Q: The target is a PAC domain-containing protein from Candidatus Nealsonbacteria, possibly just one domain of it, and the binder is a 63-residue minibinder.

Target sequence: MEARNSQKIIIQQLSEDLEDLESYIKDLWQFLPLPTCYVNPFQIVLDANSALEEFFGWRVSELIGEKMEKLFIEKNQAQKIYQKILKTGRITNQESKVLTKANQEKFVNISATTRRGNKGSIIGYYLAFSDVSEFKKLQAGLEKMVEERTKELQKKVQELEKLNKLATGRELKMVELKKEIVRLKIELEKTRL

Starting design: MDFREAFRREMEDLERSLRYAPNKEGRDAARKIIRNMFEAASKNDPEDAEYAREVYRKFQRLL

Modelled complex:
């Protein structure tokens, strides 16, 4: 009688502790400002946090059960990322283009890691998406400015080289003329006498 | 990856989830997950697809 009651109390306390831990983990998952989702080994979305909902515009209820490729502009890119995760167990700074519910293209860096079971088998994957669209715009603008300035500098170098060749040619001719003047002066002195 | 063990484990996890939260929303999510898992299985080879169908039949009464 008392042993069974003590056992029931312990089981109830363990159940409450598990519920508290699950709530804590759920709150942390939803709090994280980094768009993140959890995907099973078949590339099917099983969960997403609030940041991912805000970034992509999909409700988590709309994403659960969908193929991970739904988030990507190029379907083969999702498969390439998956194969990389399988091979290395972890990726960071994988650039990709993704598509929101509103059909907006966004540039992201993807980080991913495998989740492994107690036997070491892969049971899922976490993917995190970092928006780098503003960085990509600045990078493209800078590259264009560098290209334009390089062309301007190349034209200026070409003009300076042309001017330098002309100046060098005048200096060499002047040296030749001075030598000829000296030679002629010497010849003239020999004929006098 | 061992396809059959991974597929079986996912179906067991799904069954457990439905037993703890047996509502329409959970059943609709489960149907979508299963449908897309079958599509993935059909792209592997015919034996994996047949195995997936056998596992689904045992699970079907929960839906």
């Amino acid at each position: 009688m008392e042993a069974r009651n003590s056992q029931k109390i312990i089981i109830q306390q363990l159940s409450e502790d598990l519920e508290d831990l699950e709530s804590y983990i759920k709150d942390l998952w939803q709090f994280l400002p980094l768009p993140t989702c959890y995907v099973n080994p078949f590339q099917i979305v099983l969960d997403a946090n609030s940041a991912l909902e805000e970034f992509f515009g999909w409700r988590v209820s709309e994403l659960i059960g969908e193929k991970m490729e739904k988030l990507f502009i190029e379907k083969n890119q999702a498969q390439k990322i998956y194969q990389k995760i399988l091979k290395t167990g972890r990726i960071t700074n994988q650039e990709s283009k993704v598509l929101t519910k509103a059909n907006q293209e966004k540039f992201v860096n993807i980080s991913a890691t495998t989740r492994r079971g107690n036997k070491g088998s892969i049971i899922g994957y976490y993917l995190a998406f970092s928006d780098v669209s503003e960085f990509k715009k600045l990078q493209a603008g800078l590259e264009k400015m560098v290209e334009e300035r390089t062309k301007e500098l190349q034209k200026k170098v070409q003009e300076l080289e042309k001017l330098n060749k002309l100046a060098t040619g005048r200096e060499l001719k002047m040296v030749e003329l001075k030598k000829e003047i000296v030679r002629l002066k010497i010849e003239l002195e020999k004929t006098r006498l | 990856m061992d396809f059959r063990e991974a597929f079986r484990r996912e179906m067991e996890d799904l069954e457990r989830s439905l037993r703890y939260a047996p509502n329409k929303e959970g059943r609709d999510a489960a149907r979508k997950i299963i449908r897309n898992m079958f599509e993935a299985a059909s792209k592997n080879d015919p034996e994996d697809a047949e195995y997936a169908r056998e596992v689904y039949r045992k699970f079907q009464r929960l839906l």

How does the binder sit?

A: All structures and effects here come from computational prediction, with no binding measurements behind them. Two binder helices lie against the target's strands and loops. On the first, Phe3, Ala6 and Phe7 gather around target Phe42, Glu10 hydrogen-bonds to target Asn40, and Arg9 reaches target Ile122 and Ile123.

On the second, Ile33 and Met37 cover a hydrophobic patch formed by target Phe42, Ile44 and Leu46. Binder Lys32 and Asn36 hydrogen-bond to the target backbone, while Lys32 and Glu39 form salt bridges with target Glu66 and Lys67, respectively. Each variant is compared with the reference, the best design up to that point.

Q: Is the variant with F3Y and R9Y predicted to be the better binder?

A: No, it is predicted to be worse. On the first helix, Tyr3 keeps target Phe42 and adds Pro41. Tyr9 still touches target Ile123, but trades arginine's hydrogen bond to the Ile122 backbone for contacts with Gly117 and Asn118. Binder Ala6 and Glu10 lose Phe42, suggesting that the helix shifts at a cost.

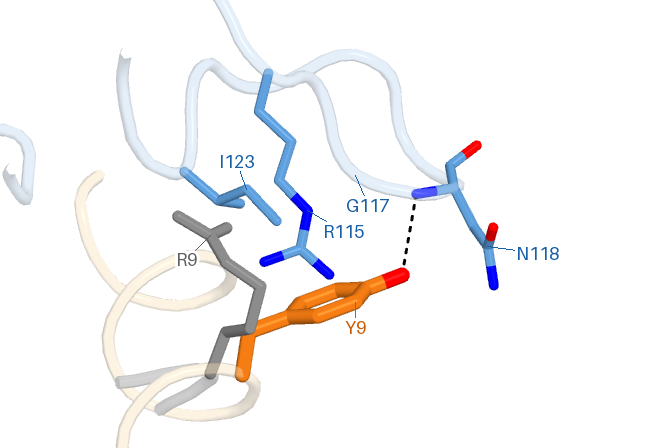
R9Y near target Gly117, Asn118 and Ile123, with the old binder laid onto the new pose, the old side chain gray, the new one orange and target residues blue. Here and below, any dashes link polar atoms that lie close in one sampled model; only those that persist from model to model count as bonds in the text.

Q: Would A40M bind better or worse than the reference?

A: Better, in the prediction. Binder Ala40, on the second helix, only grazes target Phe42, whereas methionine reaches target Gln43 and Lys67. Its long, flexible side chain probably fills space that alanine leaves empty, outweighing losses such as the hydrogen bond from binder Glu10 to target Asn40. This variant becomes the reference.

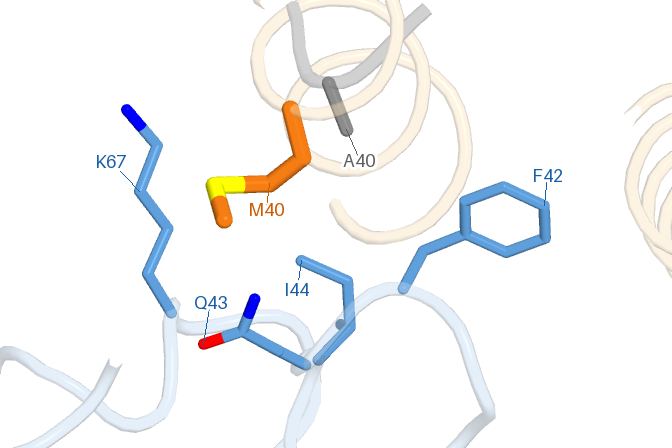
A40M with target Phe42, Gln43, Ile44 and Lys67.

Q: F3Y with E10Q: a good or bad idea for binding?

A: Bad, as predicted binding drops. Tyr3 rests on target Phe42 just as phenylalanine does. Gln10, the neutral counterpart of glutamate, hydrogen-bonds to target Asn40 and touches Leu46, but gives up Pro41 and Phe42. Either edit could be responsible.

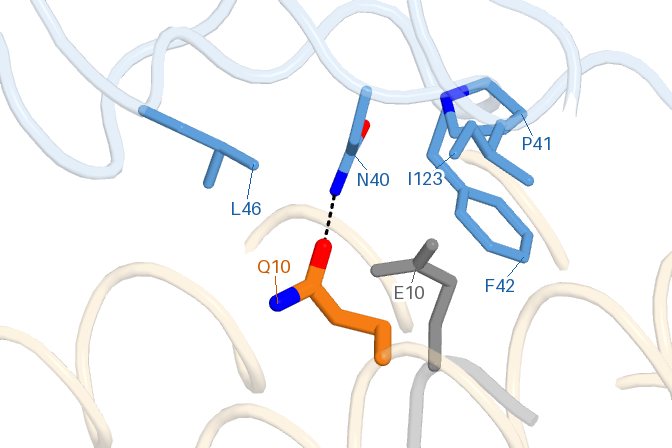
E10Q with target Asn40, Pro41, Phe42 and Leu46.

Q: After R9Y and A21S, does binding go down?

A: Yes, it is predicted to fall. Tyr9 lies against target Ile123, as arginine does, and binder position 21, in a loop, makes no lasting target contact as alanine or serine. Binder Glu10 loses target Pro41, and Lys32 loses its hydrogen bond to the backbone of target Glu62, so the cost may be indirect.

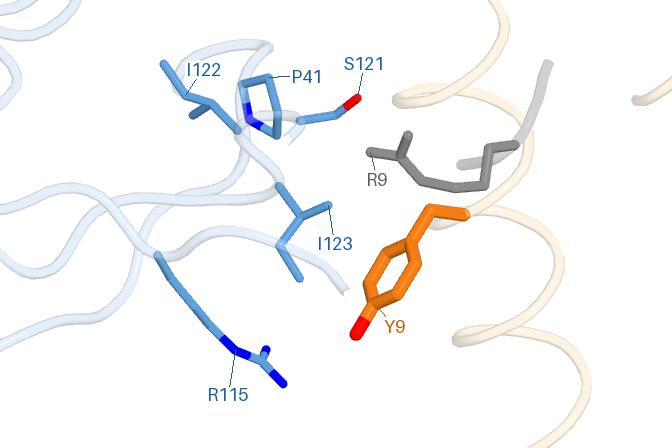
R9Y with target Arg115, Ser121, Ile122 and Ile123.

Q: Is R9Y alone predicted to improve on the reference?

A: No, it comes out worse. The contact with target Ile123 persists, while binder Glu10 again loses target Pro41, which binder Met1 and Ala6 now touch. A rigid aromatic ring may suit this edge of the site less well than flexible, charged arginine.

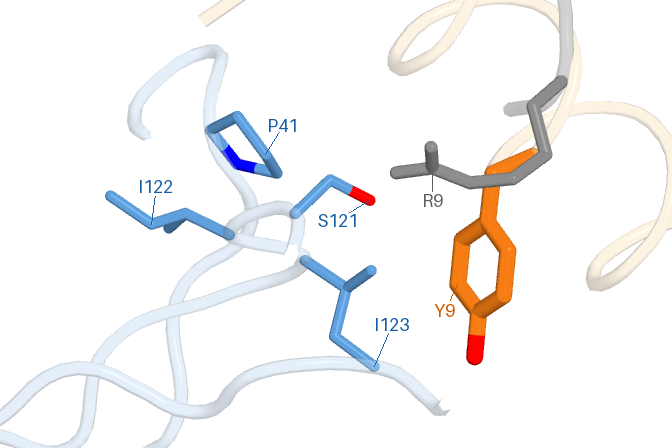
R9Y with target Pro41, Ser121, Ile122 and Ile123.

Q: Would E10Q by itself bind better or worse?

A: Worse than the reference, by prediction. Glutamine keeps target Phe42 and gains packing and a hydrogen bond with Asn40, but lets go of Pro41. Binder Arg9 also gains a hydrogen bond, to target Ser121. These contacts do not explain the decline, and they show that extra hydrogen bonds need not mean a better design.

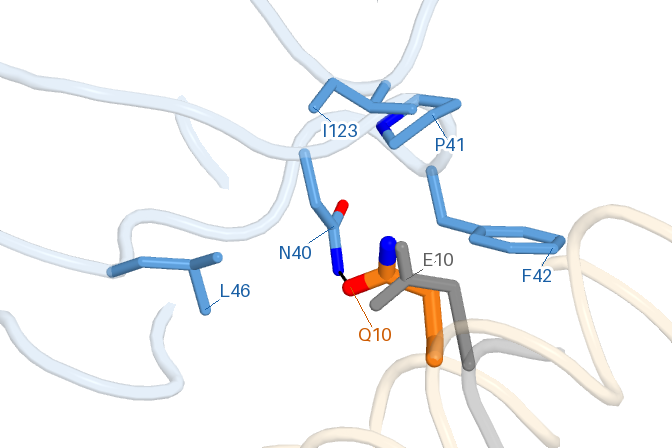
E10Q with target Asn40, Pro41 and Phe42.

Q: Are F3Y, R9Y and K24R together a good idea?

A: No, predicted binding drops sharply. Position 24, on the second helix, has no steady hold on the target as lysine or arginine. As with F3Y and R9Y earlier, Tyr3 adds target Pro41 and Tyr9 reaches Gly117 and Asn118, while binder Ala6 and Glu10 leave Phe42. The same apparent shift of the first helix again accompanies a loss.

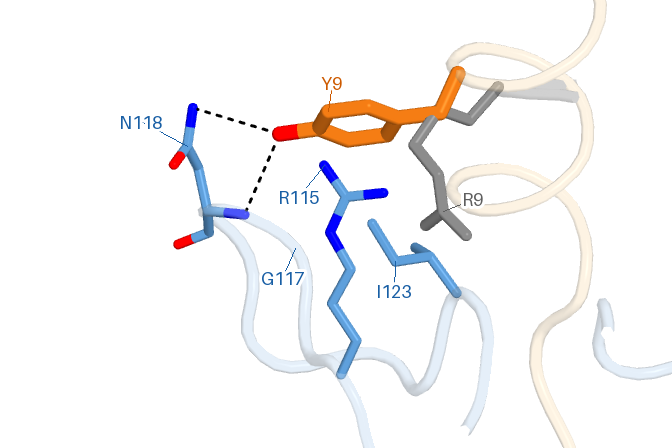
R9Y with target Gly117, Asn118 and Ile123, the old binder laid onto the new pose.

Q: Does binding fall with F3Y, E10Q and N44L?

A: No, it is predicted to rise. Binder Asn44, in the loop after the second helix, has no stable target contact, but leucine settles against target Phe42 and Tyr82. The hydroxyl of Tyr3 now hydrogen-bonds to Tyr82, and Gln10 keeps target Pro41 while hydrogen-bonding to Asn40.

F3Y and E10Q without N44L lose against the same reference, so leucine makes the difference in this setting, perhaps by extending the hydrophobic cover around Phe42. All three edits carry forward.

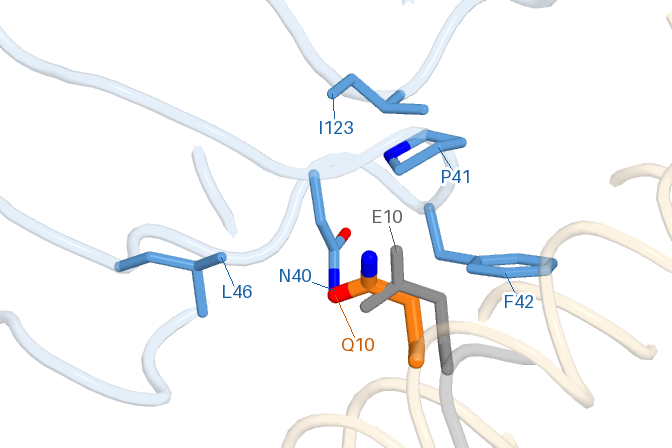
E10Q with target Asn40, Pro41 and Phe42.

Q: Is the variant with R9W, M37I and M40L predicted to bind better?

A: No, it is predicted to be far worse. Trp9 loses arginine's hydrogen bond to target Ser121 and touches Gly117 as well as Ile123. Where Met37 presses on target Phe42 and Ile44, Ile37 only brushes Asn40 and Phe42. Leu40 contacts target Phe42 and Ile44 but misses Gln43 and Lys67. The branched replacements may lack methionine's reach, though tryptophan could share the blame.

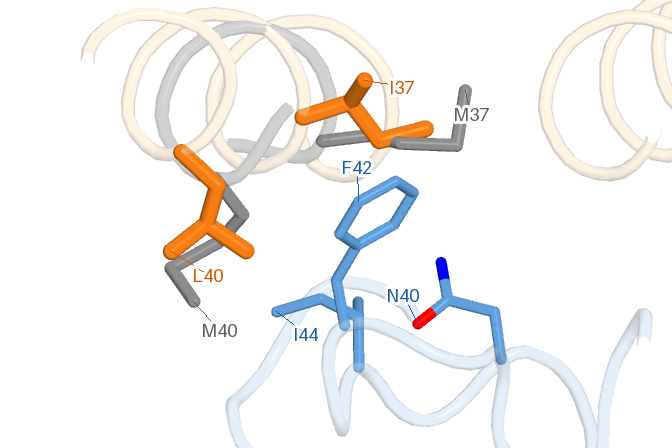
M40L and M37I with target Asn40, Phe42 and Ile44, the old binder laid onto the new pose.

Q: Would R16Y with I34A bind better or worse than the reference?

A: Better, according to the prediction. Neither position 16 on the first helix nor 34 on the second touches the target consistently, before or after. Some contacts even disappear, including the hydrogen bonds from binder Arg9 to target Ser121 and from Lys32 to the target Glu62 backbone. The interface does not explain the gain, which might arise within the binder's own fold. Both edits join the reference.

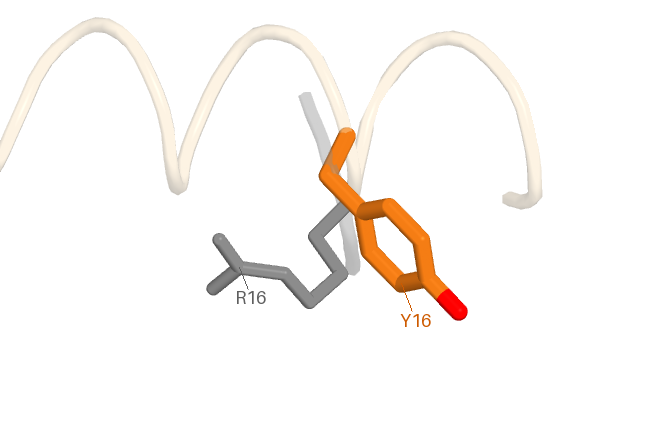
R16Y, with no target residue near enough to be drawn.

Q: What about Q10D, M37L and L44I: good idea or bad?

A: Bad, with a steep fall in predicted binding. The shorter Asp10 hydrogen-bonds to target Asn40 but lacks glutamine's contact with Pro41. Leu37 keeps methionine's partners, target Phe42 and Ile44, and binder Ile44 rests on Phe42, which Leu44 only skims in the current reference.

Elsewhere, binder Ala6 loses target Phe42, Ile33 loses target Ile44, and Glu39 loses its salt bridge to target Lys67. Both helices seem disturbed, but no single edit can be blamed.

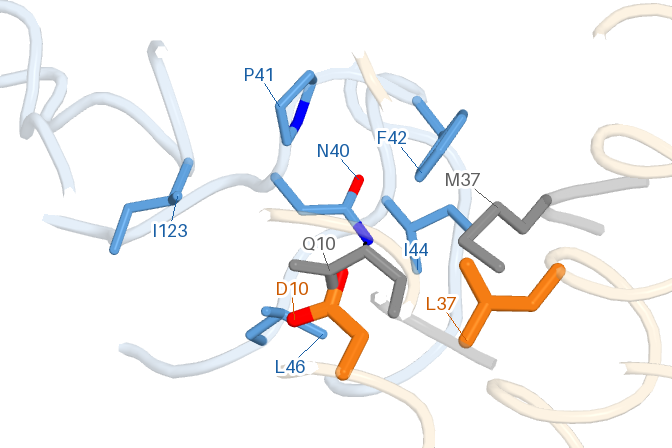
Q10D and M37L with target Asn40, Pro41, Phe42 and Ile44.

Q: After F7Y and N36D, does binding go down?

A: Yes, predicted binding falls a long way, and the binder cannot be placed reliably. In the reference, Phe7 lies against target Phe42 and Asn36 hydrogen-bonds to the backbone of target Gly65. Tyrosine may put a hydroxyl into hydrophobic surroundings, and aspartate cannot donate a hydrogen bond as asparagine can. Without a trustworthy pose, both explanations are tentative.

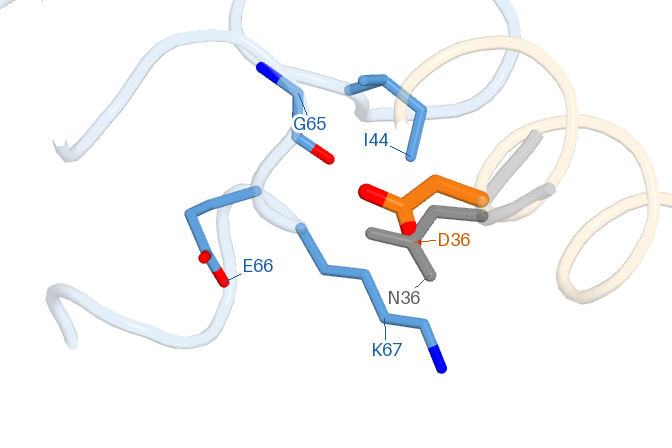
N36D with target Gly65, Glu66 and Lys67, the variant laid onto the earlier design's pose.

Q: Is the R9L and N36W variant predicted to be the stronger binder?

A: No, it is predicted to be much weaker, and its position on the target is also uncertain. Arg9 makes only glancing contact with target Ser121 in the reference, so leucine has little direct contact to disrupt. Bulky tryptophan may not fit where Asn36 meets the target Gly65 backbone. Position 36 is the common suspect in these two variants, although neither isolates it.

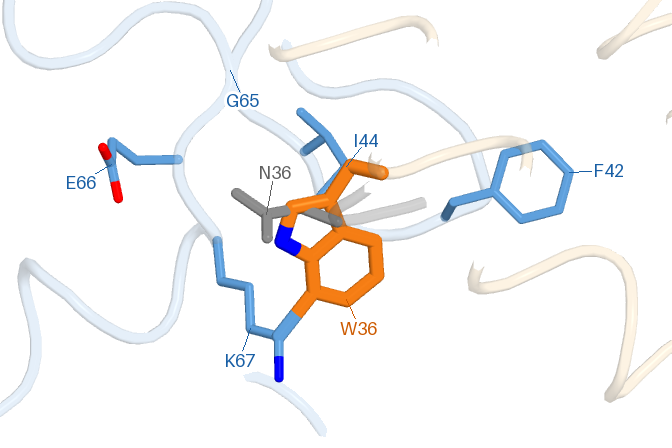
N36W with target Ile44, Gly65, Glu66 and Lys67.

Q: Would I33L with E39D bind better or worse?

A: Far worse than the reference, in the model. On the second helix, Leu33 keeps target Ile44 and Leu46 but exchanges Ile64 for Gly65. Asp39 retains the salt bridge to target Lys67, yet loses glutamate's packing against it. Binder Met1 and Gln10 also lose target Leu86 and Pro41, respectively. Both edits preserve chemical character, so shape or length probably matters in at least one of these places.

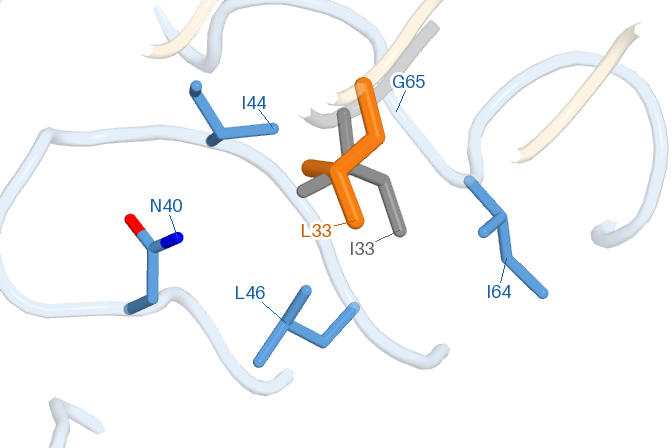
I33L with target Ile44, Leu46, Ile64 and Gly65.

Q: Is Q10L a good or bad idea for binding?

A: Neither, since predicted binding holds about steady. Gln10 touches target Pro41, while leucine also contacts Asn40 and Phe42. Binder Ala6 loses Pro41, which may offset the gain. A polar side chain seems unnecessary at position 10 in this design. The reference keeps glutamine.

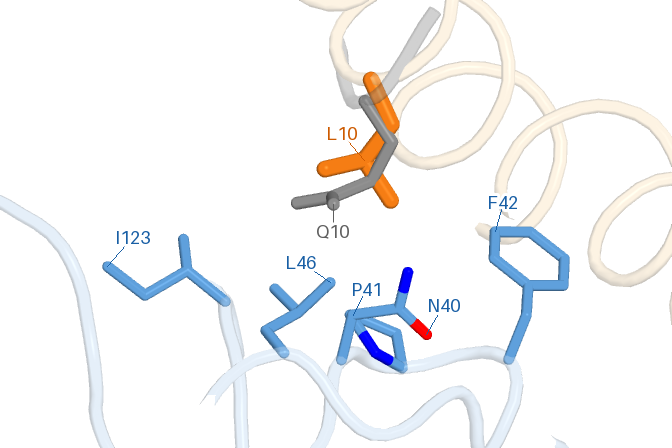
Q10L with target Asn40, Pro41 and Phe42.

Q: Which design comes out best overall?

A: The one carrying F3Y, E10Q, R16Y, I34A, A40M and N44L. It is predicted to bind far better than the start, with a confidently modelled interface.

Final design: MDYREAFRRQMEDLEYSLRYAPNKEGRDAARKIARNMFEMASKLDPEDAEYAREVYRKFQRLL

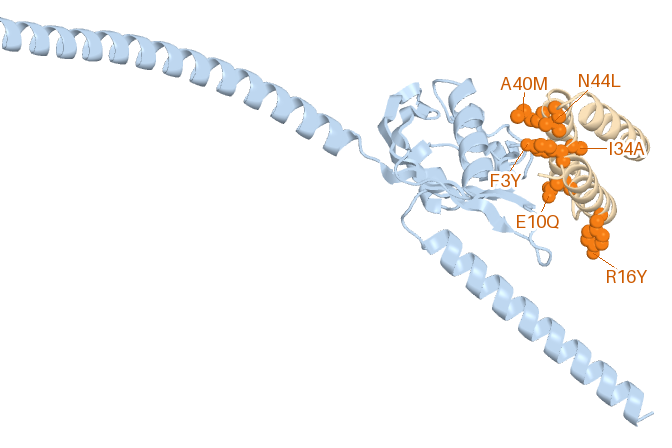
The whole final complex, with the target pale blue, the binder pale orange and side chains that differ from the start as orange spheres.

Q: What does this target want from a binder?

A: The predictions favor hydrophobic cover around target Phe42, supplied by binder Tyr3, Ala6, Phe7, Met37, Met40 and Ala41, with Ile33 against target Ile44, Leu46 and Ile64. The clearest gains come from long, flexible methionine at binder position 40 and, alongside Tyr3 and Gln10, leucine at 44, although that leucine's direct contact fades later. Position 10 accepts glutamine or leucine in the final background, and Tyr16 with Ala34 helps for reasons the contacts leave open.

Beside this core, the favored design hydrogen-bonds Tyr3 to target Tyr82, and Lys32 and Asn36 to the backbone of target Ile64 and Gly65. It also matches charges, Lys32 with target Glu66 and Glu39 with target Lys67.

The predictions argue against aromatic residues at binder position 9, especially tyrosine. Replacing Phe7, Ile33, Asn36, Met37, Glu39 or Met40 also looks risky, even with similar side chains, though that evidence comes only from combined edits.